Side-chain substitutions in a minibinder against bacterial peptide deformylase

The target is bacterial peptide deformylase, the enzyme that removes the formyl group from the N-terminus of newly made proteins.

Target sequence: MEEIALRIRVYGDASLRRKARLVRKITKYHRVILSQMAQLMYAESGVGLAAPQVGFDEAMLVVDIGSGLYKLINPVIVRKQGRQSIEEGCLSVPGVCIKVKRAKNVIIQAQDEDGRPISLNAEDLLACVMQHEIDHLQGKLIVDYAPLFKKISIRKKLEAMKQASKNEKMHQSNTKSCELQL

Starting binder, 67 residues: GEADLRALFDELRFTPAQRRVFRLMLRNGFSHSSLREQLRAAYRNRGIDLPRAEAQAIAERIIAAAQ

Folding the sequences together gives this model.
Amino acid sequence: MEEIALRIRVYGDASLRRKARLVRKITKYHRVILSQMAQLMYAESGVGLAAPQVGFDEAMLVVDIGSGLYKLINPVIVRKQGRQSIEEGCLSVPGVCIKVKRAKNVIIQAQDEDGRPISLNAEDLLACVMQHEIDHLQGKLIVDYAPLFKKISIRKKLEAMKQASKNEKMHQSNTKSCELQL
Amino acid sequence: GEADLRALFDELRFTPAQRRVFRLMLRNGFSHSSLREQLRAAYRNRGIDLPRAEAQAIAERIIAAAQ
Repeated sequence: MEEIALRIRVYGDASLRRKARLVRKITKYHRVILSQMAQLMYAESGVGLAAPQVGFDEAMLVVDIGSGLYKLINPVIVRKQGRQSIEEGCLSVPGVCIKVKRAKNVIIQAQDEDGRPISLNAEDLLACVMQHEIDHLQGKLIVDYAPLFKKISIRKKLEAMKQASKNEKMHQSNTKSCELQL
Repeated sequence: GEADLRALFDELRFTPAQRRVFRLMLRNGFSHSSLREQLRAAYRNRGIDLPRAEAQAIAERIIAAAQ
């Protein structure tokens, strides 16, 4: 059993804004990272985690909303239908909750950790979580969806996180967990 | 209220993660059918194929307990 010391990157870290690269060859290394991401997600009481959030720039994510663990490589949304909104938190933006509009249903194509193709029809909450994690692979954060009024109200928090990430770059979160972390 | 919901979650043996998900779904007004399908998926993960009618009944208990 191998252990890698993964840390959640916080708002201001450049890794959160880079677009993830596709995984060309899936190896045991990727399987270990996915397993460690899932462990970290559970330890931090999240329901999702994307590789950029732990400093890896490859297109991988894990999700578990209480119905089973998904480990997805190279996920792509190929269809979106409907609309819904929920308040979303993010492990990488602690203490911030944004009401985000999402598709109600998405069809996702991806690979599992053995390289086998997956076609997933995600609805409702699972659809929200999957869209949230796939956004991370595109360098997008929930704060990008906030209306101007909301951005103003959280400005001090964001600036503090940004300065802390610039100066220390690692797990310098002193914020209380506020919400369910997607 | 909260005590009733906690007692029901204990009875159903939901993990902390599952409890957070159901609380989020209740707070955001997800439909009875969405809750029912989440329940069926959660039980399926435990190896239990919960019939739709039983899942509906449990979803109604959860909604009632939350009030």

The site on the target consists largely of loops, including S45, the stretch from D64 to G68, D124, E179 and L180, together with I86 on a strand and L125 on a helix. The binder faces it with helices 2 and 3 and the loop between them. Each variant below makes one substitution in the running best and is ranked against it. All structures and binding outcomes described here are computed, and none has been measured.

1. L24F, in helix 2, is predicted to improve binding greatly. Leucine rests against target L125 and L180, and phenylalanine keeps both while also reaching I86 and E179. The larger ring plausibly fills this mostly hydrophobic patch better, even though binder V21 loses target L125 and binder N28 loses target I86. This variant becomes the running best.

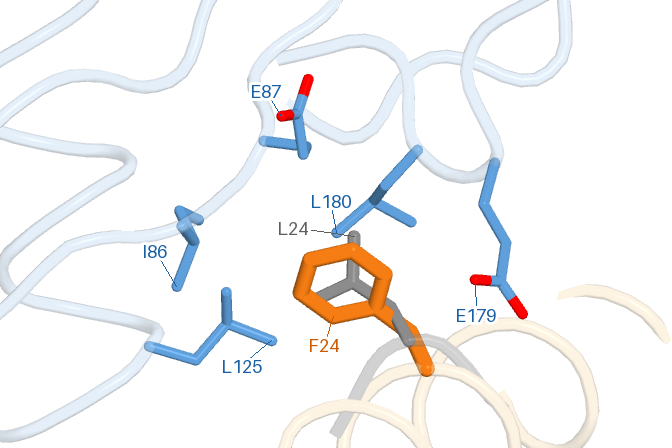
L24F with target I86, E87, L125, E179 and L180, showing the old side chain in gray, the new one in orange and target residues in blue. Here and below, any dashes link polar atoms that lie close in one sampled model; some don't hold up in repeat predictions, and the text doesn't count them.

2. F30K, in the binder's loop, underperforms severely in silico. Phenylalanine lies against target I86, D124 and L125, whereas lysine only grazes I86. Binder V21 regains target L125, but binder F24 and M25 lose it, and binder S34 loses its hydrogen bond to target D124. A charge here appears to unsettle the whole hydrophobic cluster.

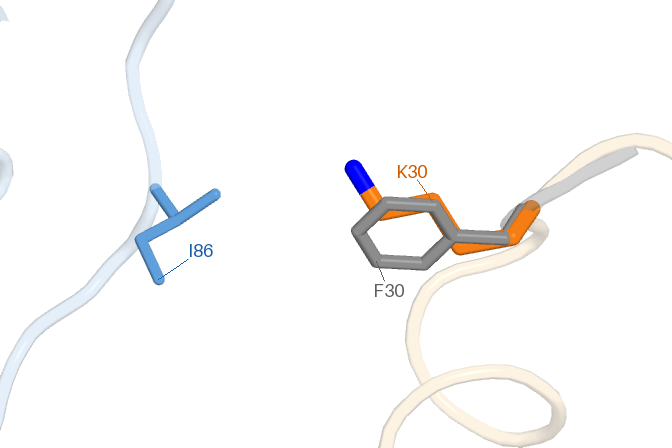
F30K beside target I86, with the old binder laid onto the new pose.

3. F30Q is expected to hurt binding. Glutamine retains target D124 and L125 and hydrogen bonds to the L125 backbone, but gives up I86. Among other shifts, binder Q18 loses target G66. The new polar bond seems a poor exchange for the ring's broad nonpolar surface.

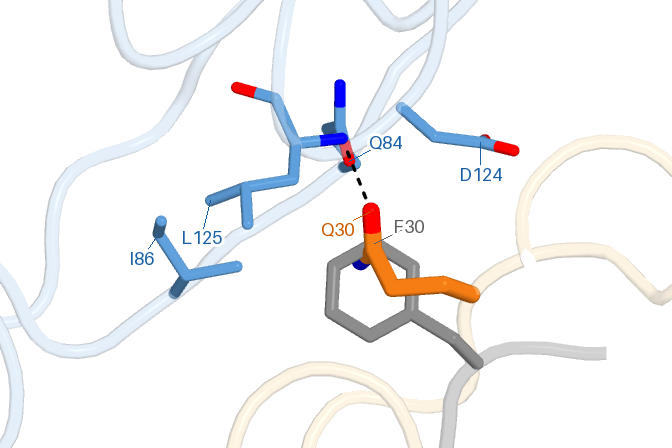
F30Q with target Q84, I86, D124 and L125.

4. The F30D variant is predicted to bind much more weakly. Aspartate holds no stable contact, and the losses at binder F24, M25 and S34 repeat those seen with lysine. Repulsion from target D124 may contribute, but since both charges fare badly, lost hydrophobic packing is the likelier common cause.

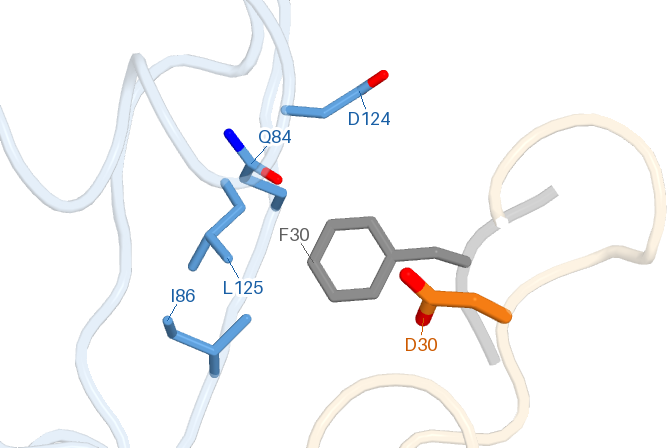
F30D with target Q84, I86, D124 and L125.

5. R46E, in helix 3, leaves predicted binding about the same. Neither side chain steadily engages the target, which probably explains why reversing the charge is tolerated. Binder N45 gains contact with target G68 to no evident benefit, and the running best keeps R46.

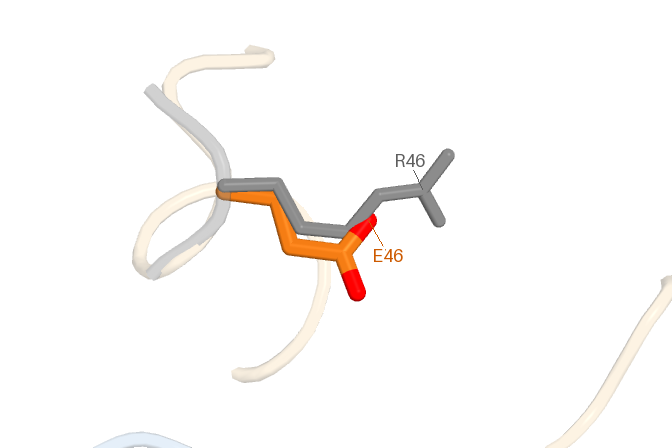
R46E, with no target residue near enough to be drawn.

6. V21F, in helix 2, is predicted to impair binding severely. Valine sits against target I65, while the phenylalanine variant cannot be placed on the target with confidence. The ring may be too large for the space, although there are no reliable contacts to confirm this.

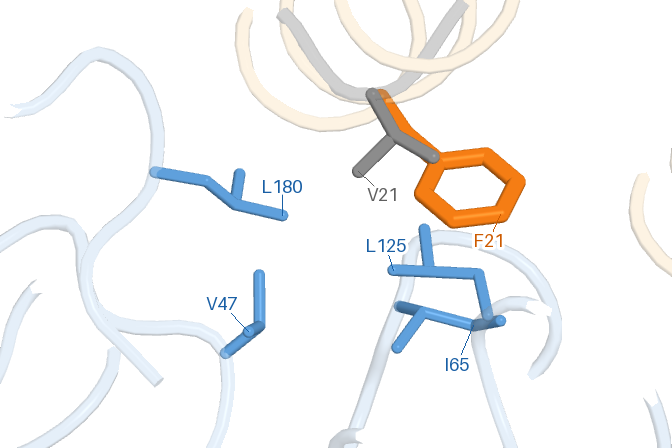
V21F laid onto the earlier design's pose, with target V47, I65, L125 and L180.

7. A41F, in helix 3, underperforms the running best in silico. Alanine only brushes target S67, and phenylalanine packs against it. Binder R20 and N45 gain hydrogen bonds to target S45 and the G66 backbone, respectively, but binder Q18 loses its hold on that glycine. The added bulk seems to rearrange the interface without benefit.

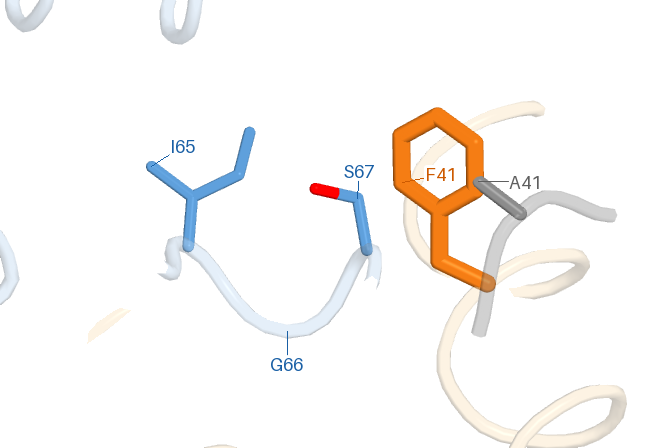
A41F with target I65, G66 and S67.

8. F30P is expected to hurt binding greatly. Where phenylalanine covers target I86, D124 and L125, the proline variant yields no reliable bound arrangement. Proline lacks the aromatic surface and restricts the backbone, so it may also distort the binder's loop. F30 stays.

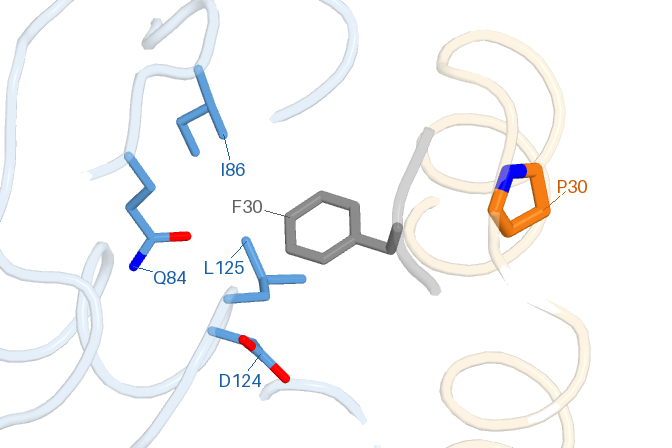
F30P with target Q84, I86, D124 and L125.

9. With R20N, in helix 2, the binder is predicted to bind far more weakly. Arginine lies against target S45, whereas asparagine makes only glancing contact with target E179 and L180. The shorter side chain presumably lacks the reach, though this small change in contacts hardly explains so large a penalty.

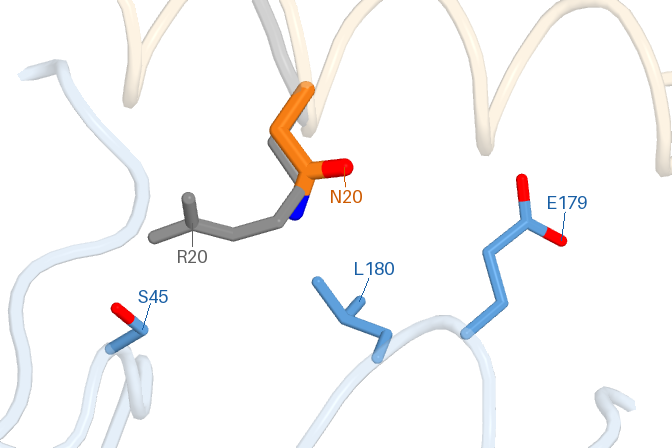
R20N with target S45, E179 and L180.

10. A41L is predicted to impair binding. Leucine, like alanine, scarcely meets target S67, so the contacts offer no explanation. Taken with A41F, the result suggests that this position on helix 3 prefers a small residue.

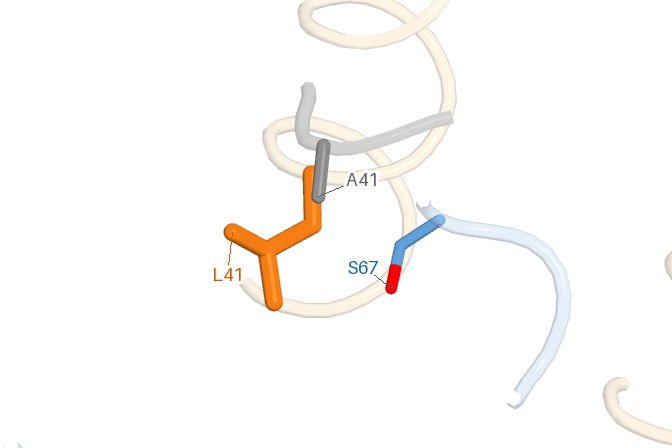
A41L beside target S67.

11. Q18Y, in helix 2, performs about as well as the running best in silico. Tyrosine preserves the packing against target G66 but loses glutamine's hydrogen bond to its backbone. Either that bond contributes little or the ring compensates for it. Q18 is retained.

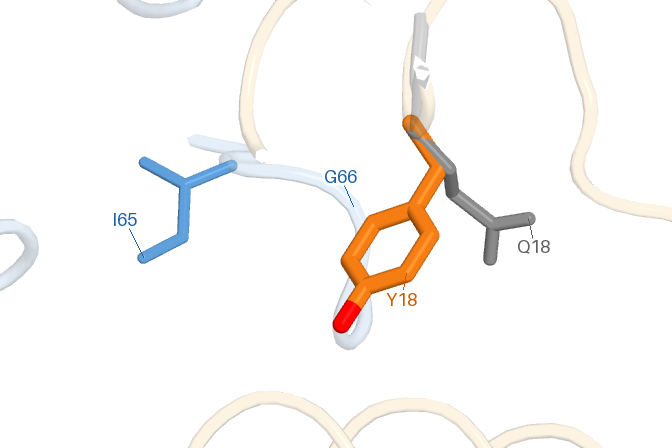
Q18Y with target I65 and G66.

12. A42H, in helix 3, is expected to make little difference. Alanine lightly touches target G66 and S67, and histidine grazes only G66. Binder N28 recovers target I86, while binder R20 and V21 lose target S45 and I65, respectively. These shifts may offset one another, and the substitution is not carried forward.

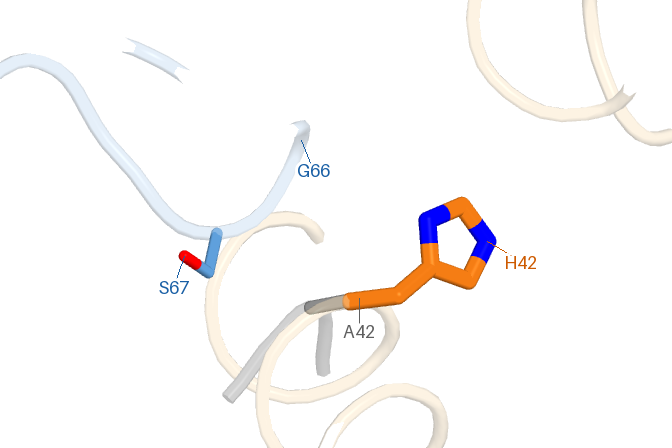
A42H with target G66 and S67.

13. Q38K, in helix 3, underperforms by a wide margin in silico. Glutamine both packs against target I65 and hydrogen bonds to its backbone, but with lysine the placement of the binder becomes uncertain. A neutral amide can donate and accept hydrogen bonds, so it probably suits this backbone better than a charged group that only donates and is costly to bury.

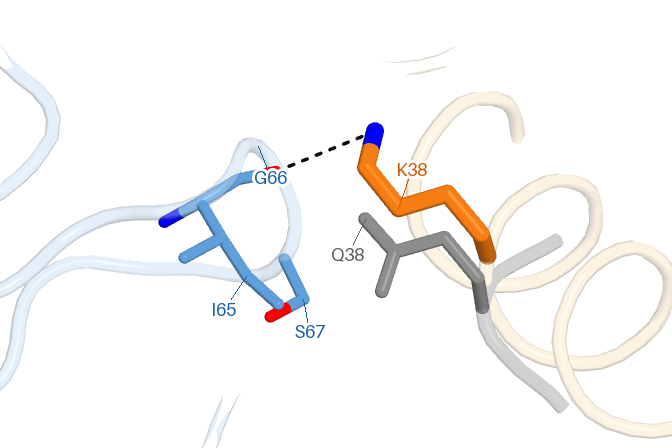
Q38K with target I65, G66 and S67.

14. The A42L variant is predicted to bind more tightly. Leucine skims target G66 and S67 just as alanine does, and binder R20 loses target S45, so the contacts do not account for the gain. Better packing within the binder is one possibility. A42L joins L24F in the running best.

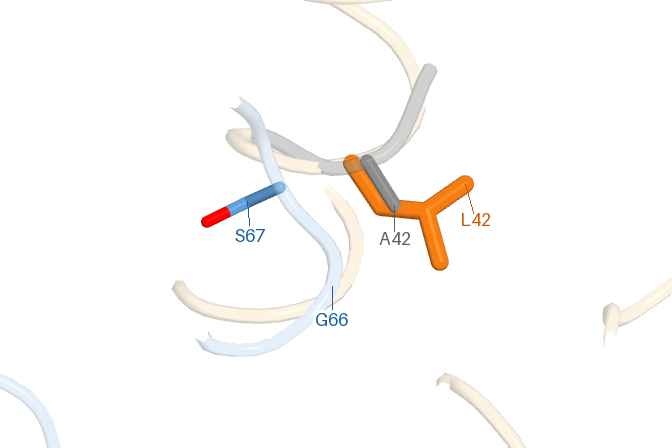
A42L with target G66 and S67.

15. N45Q, in helix 3, is expected to hurt binding. Asparagine rests on target S67, and the longer glutamine reaches G68 as well. The wider contact does not explain the decline, which might reflect the cost of ordering a more flexible side chain. The binder keeps N45.

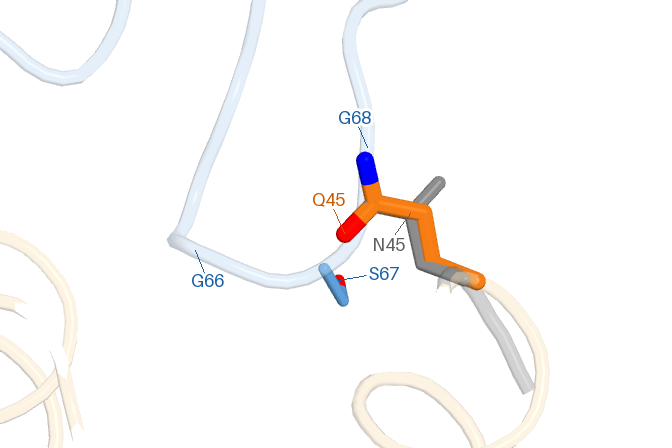
N45Q with target G66, S67 and G68.

16. A17L, in helix 2, outperforms the running best in silico. Alanine has no lasting contact with the target, whereas leucine reaches target D64 and G66, and binder R20 regains target S45. The longer nonpolar side chain plausibly extends the interface over this loop while remaining well suited to a helix. A17L is carried forward.

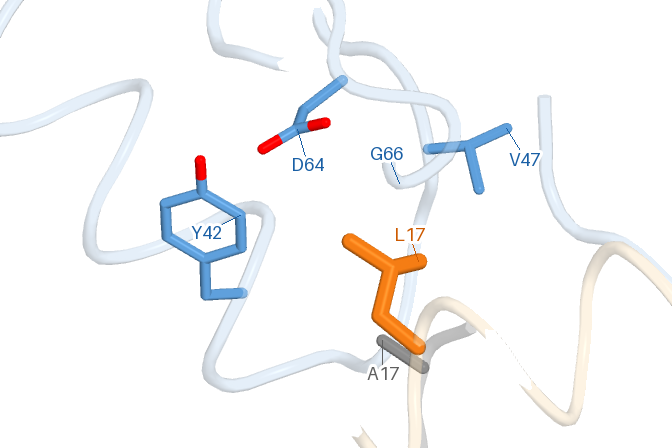
A17L with target Y42, V47, D64 and G66.

17. V21W is predicted to impair binding greatly. Valine's contact with target I65 gives way to a complex that cannot be modelled reliably. The outcome matches V21F and supports the inference that this position has no room for an aromatic ring.

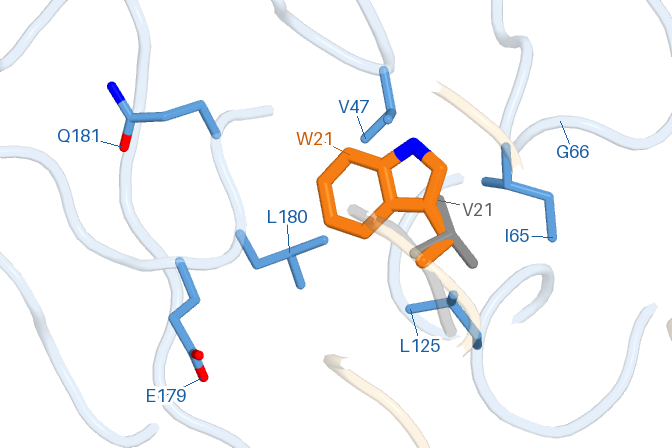
V21W with target V47, I65, G66, L125, E179, L180 and Q181.

18. E37R, in helix 3, leaves predicted binding essentially unchanged. Glutamate has no steady partner on the target, while arginine forms salt bridges with target E123 and D124. Such pairs often gain little over their interactions with water, which may be the case here. The running best keeps E37.

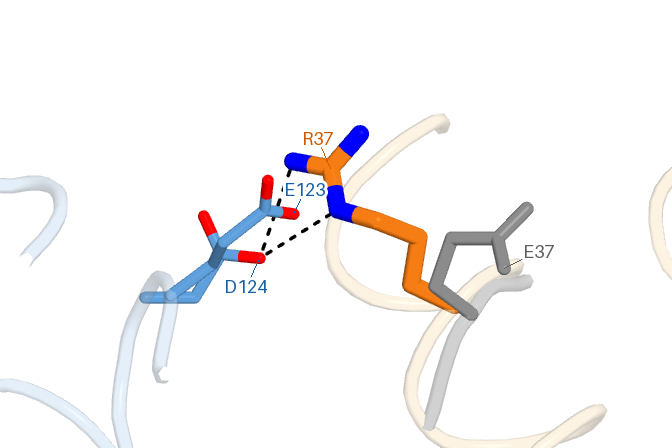
E37R with target E123 and D124.

The best design overall combines A17L, L24F and A42L. It is predicted to bind far more tightly than the starting binder, and its interface is modelled with confidence.

Final binder: GEADLRALFDELRFTPLQRRVFRFMLRNGFSHSSLREQLRALYRNRGIDLPRAEAQAIAERIIAAAQ

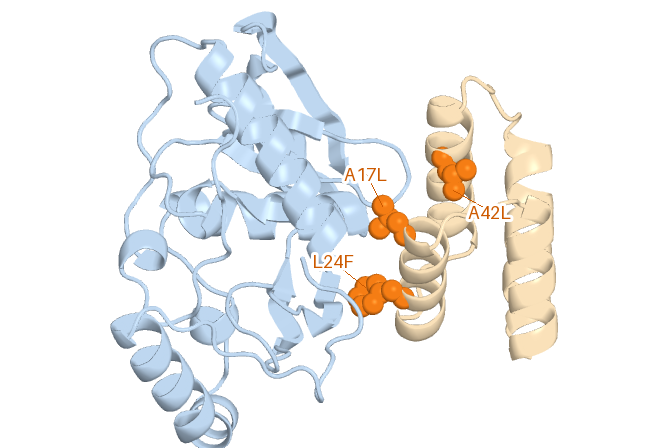
The final complex, with the target in pale blue, the binder in pale orange and the side chains that differ from the start as orange spheres.

The predictions favor a binder that covers target I86 and L125 with hydrophobic side chains, namely phenylalanine at binder positions 24 and 30, with M25 alongside. Along the target's D64 to G68 loop, they favor leucine at binder position 17, a compact valine at 21, glutamine at 38 and asparagine at 45, while position 18 accepts glutamine or tyrosine. They also prefer arginine at 20, alanine at 41 and leucine at 42, for reasons the contacts leave largely open. The salt bridge from binder R27 to target E179 and the hydrogen bond from binder S34 to target D124 remain in the final model, though neither position is tested directly.

The predictions disfavor charged or polar residues or proline at binder position 30, aromatic rings at 21, lysine at 38, asparagine at 20, bulk at 41 and glutamine at 45. Charge reversals at 37 and 46 bring no expected gain, even where they add salt bridges.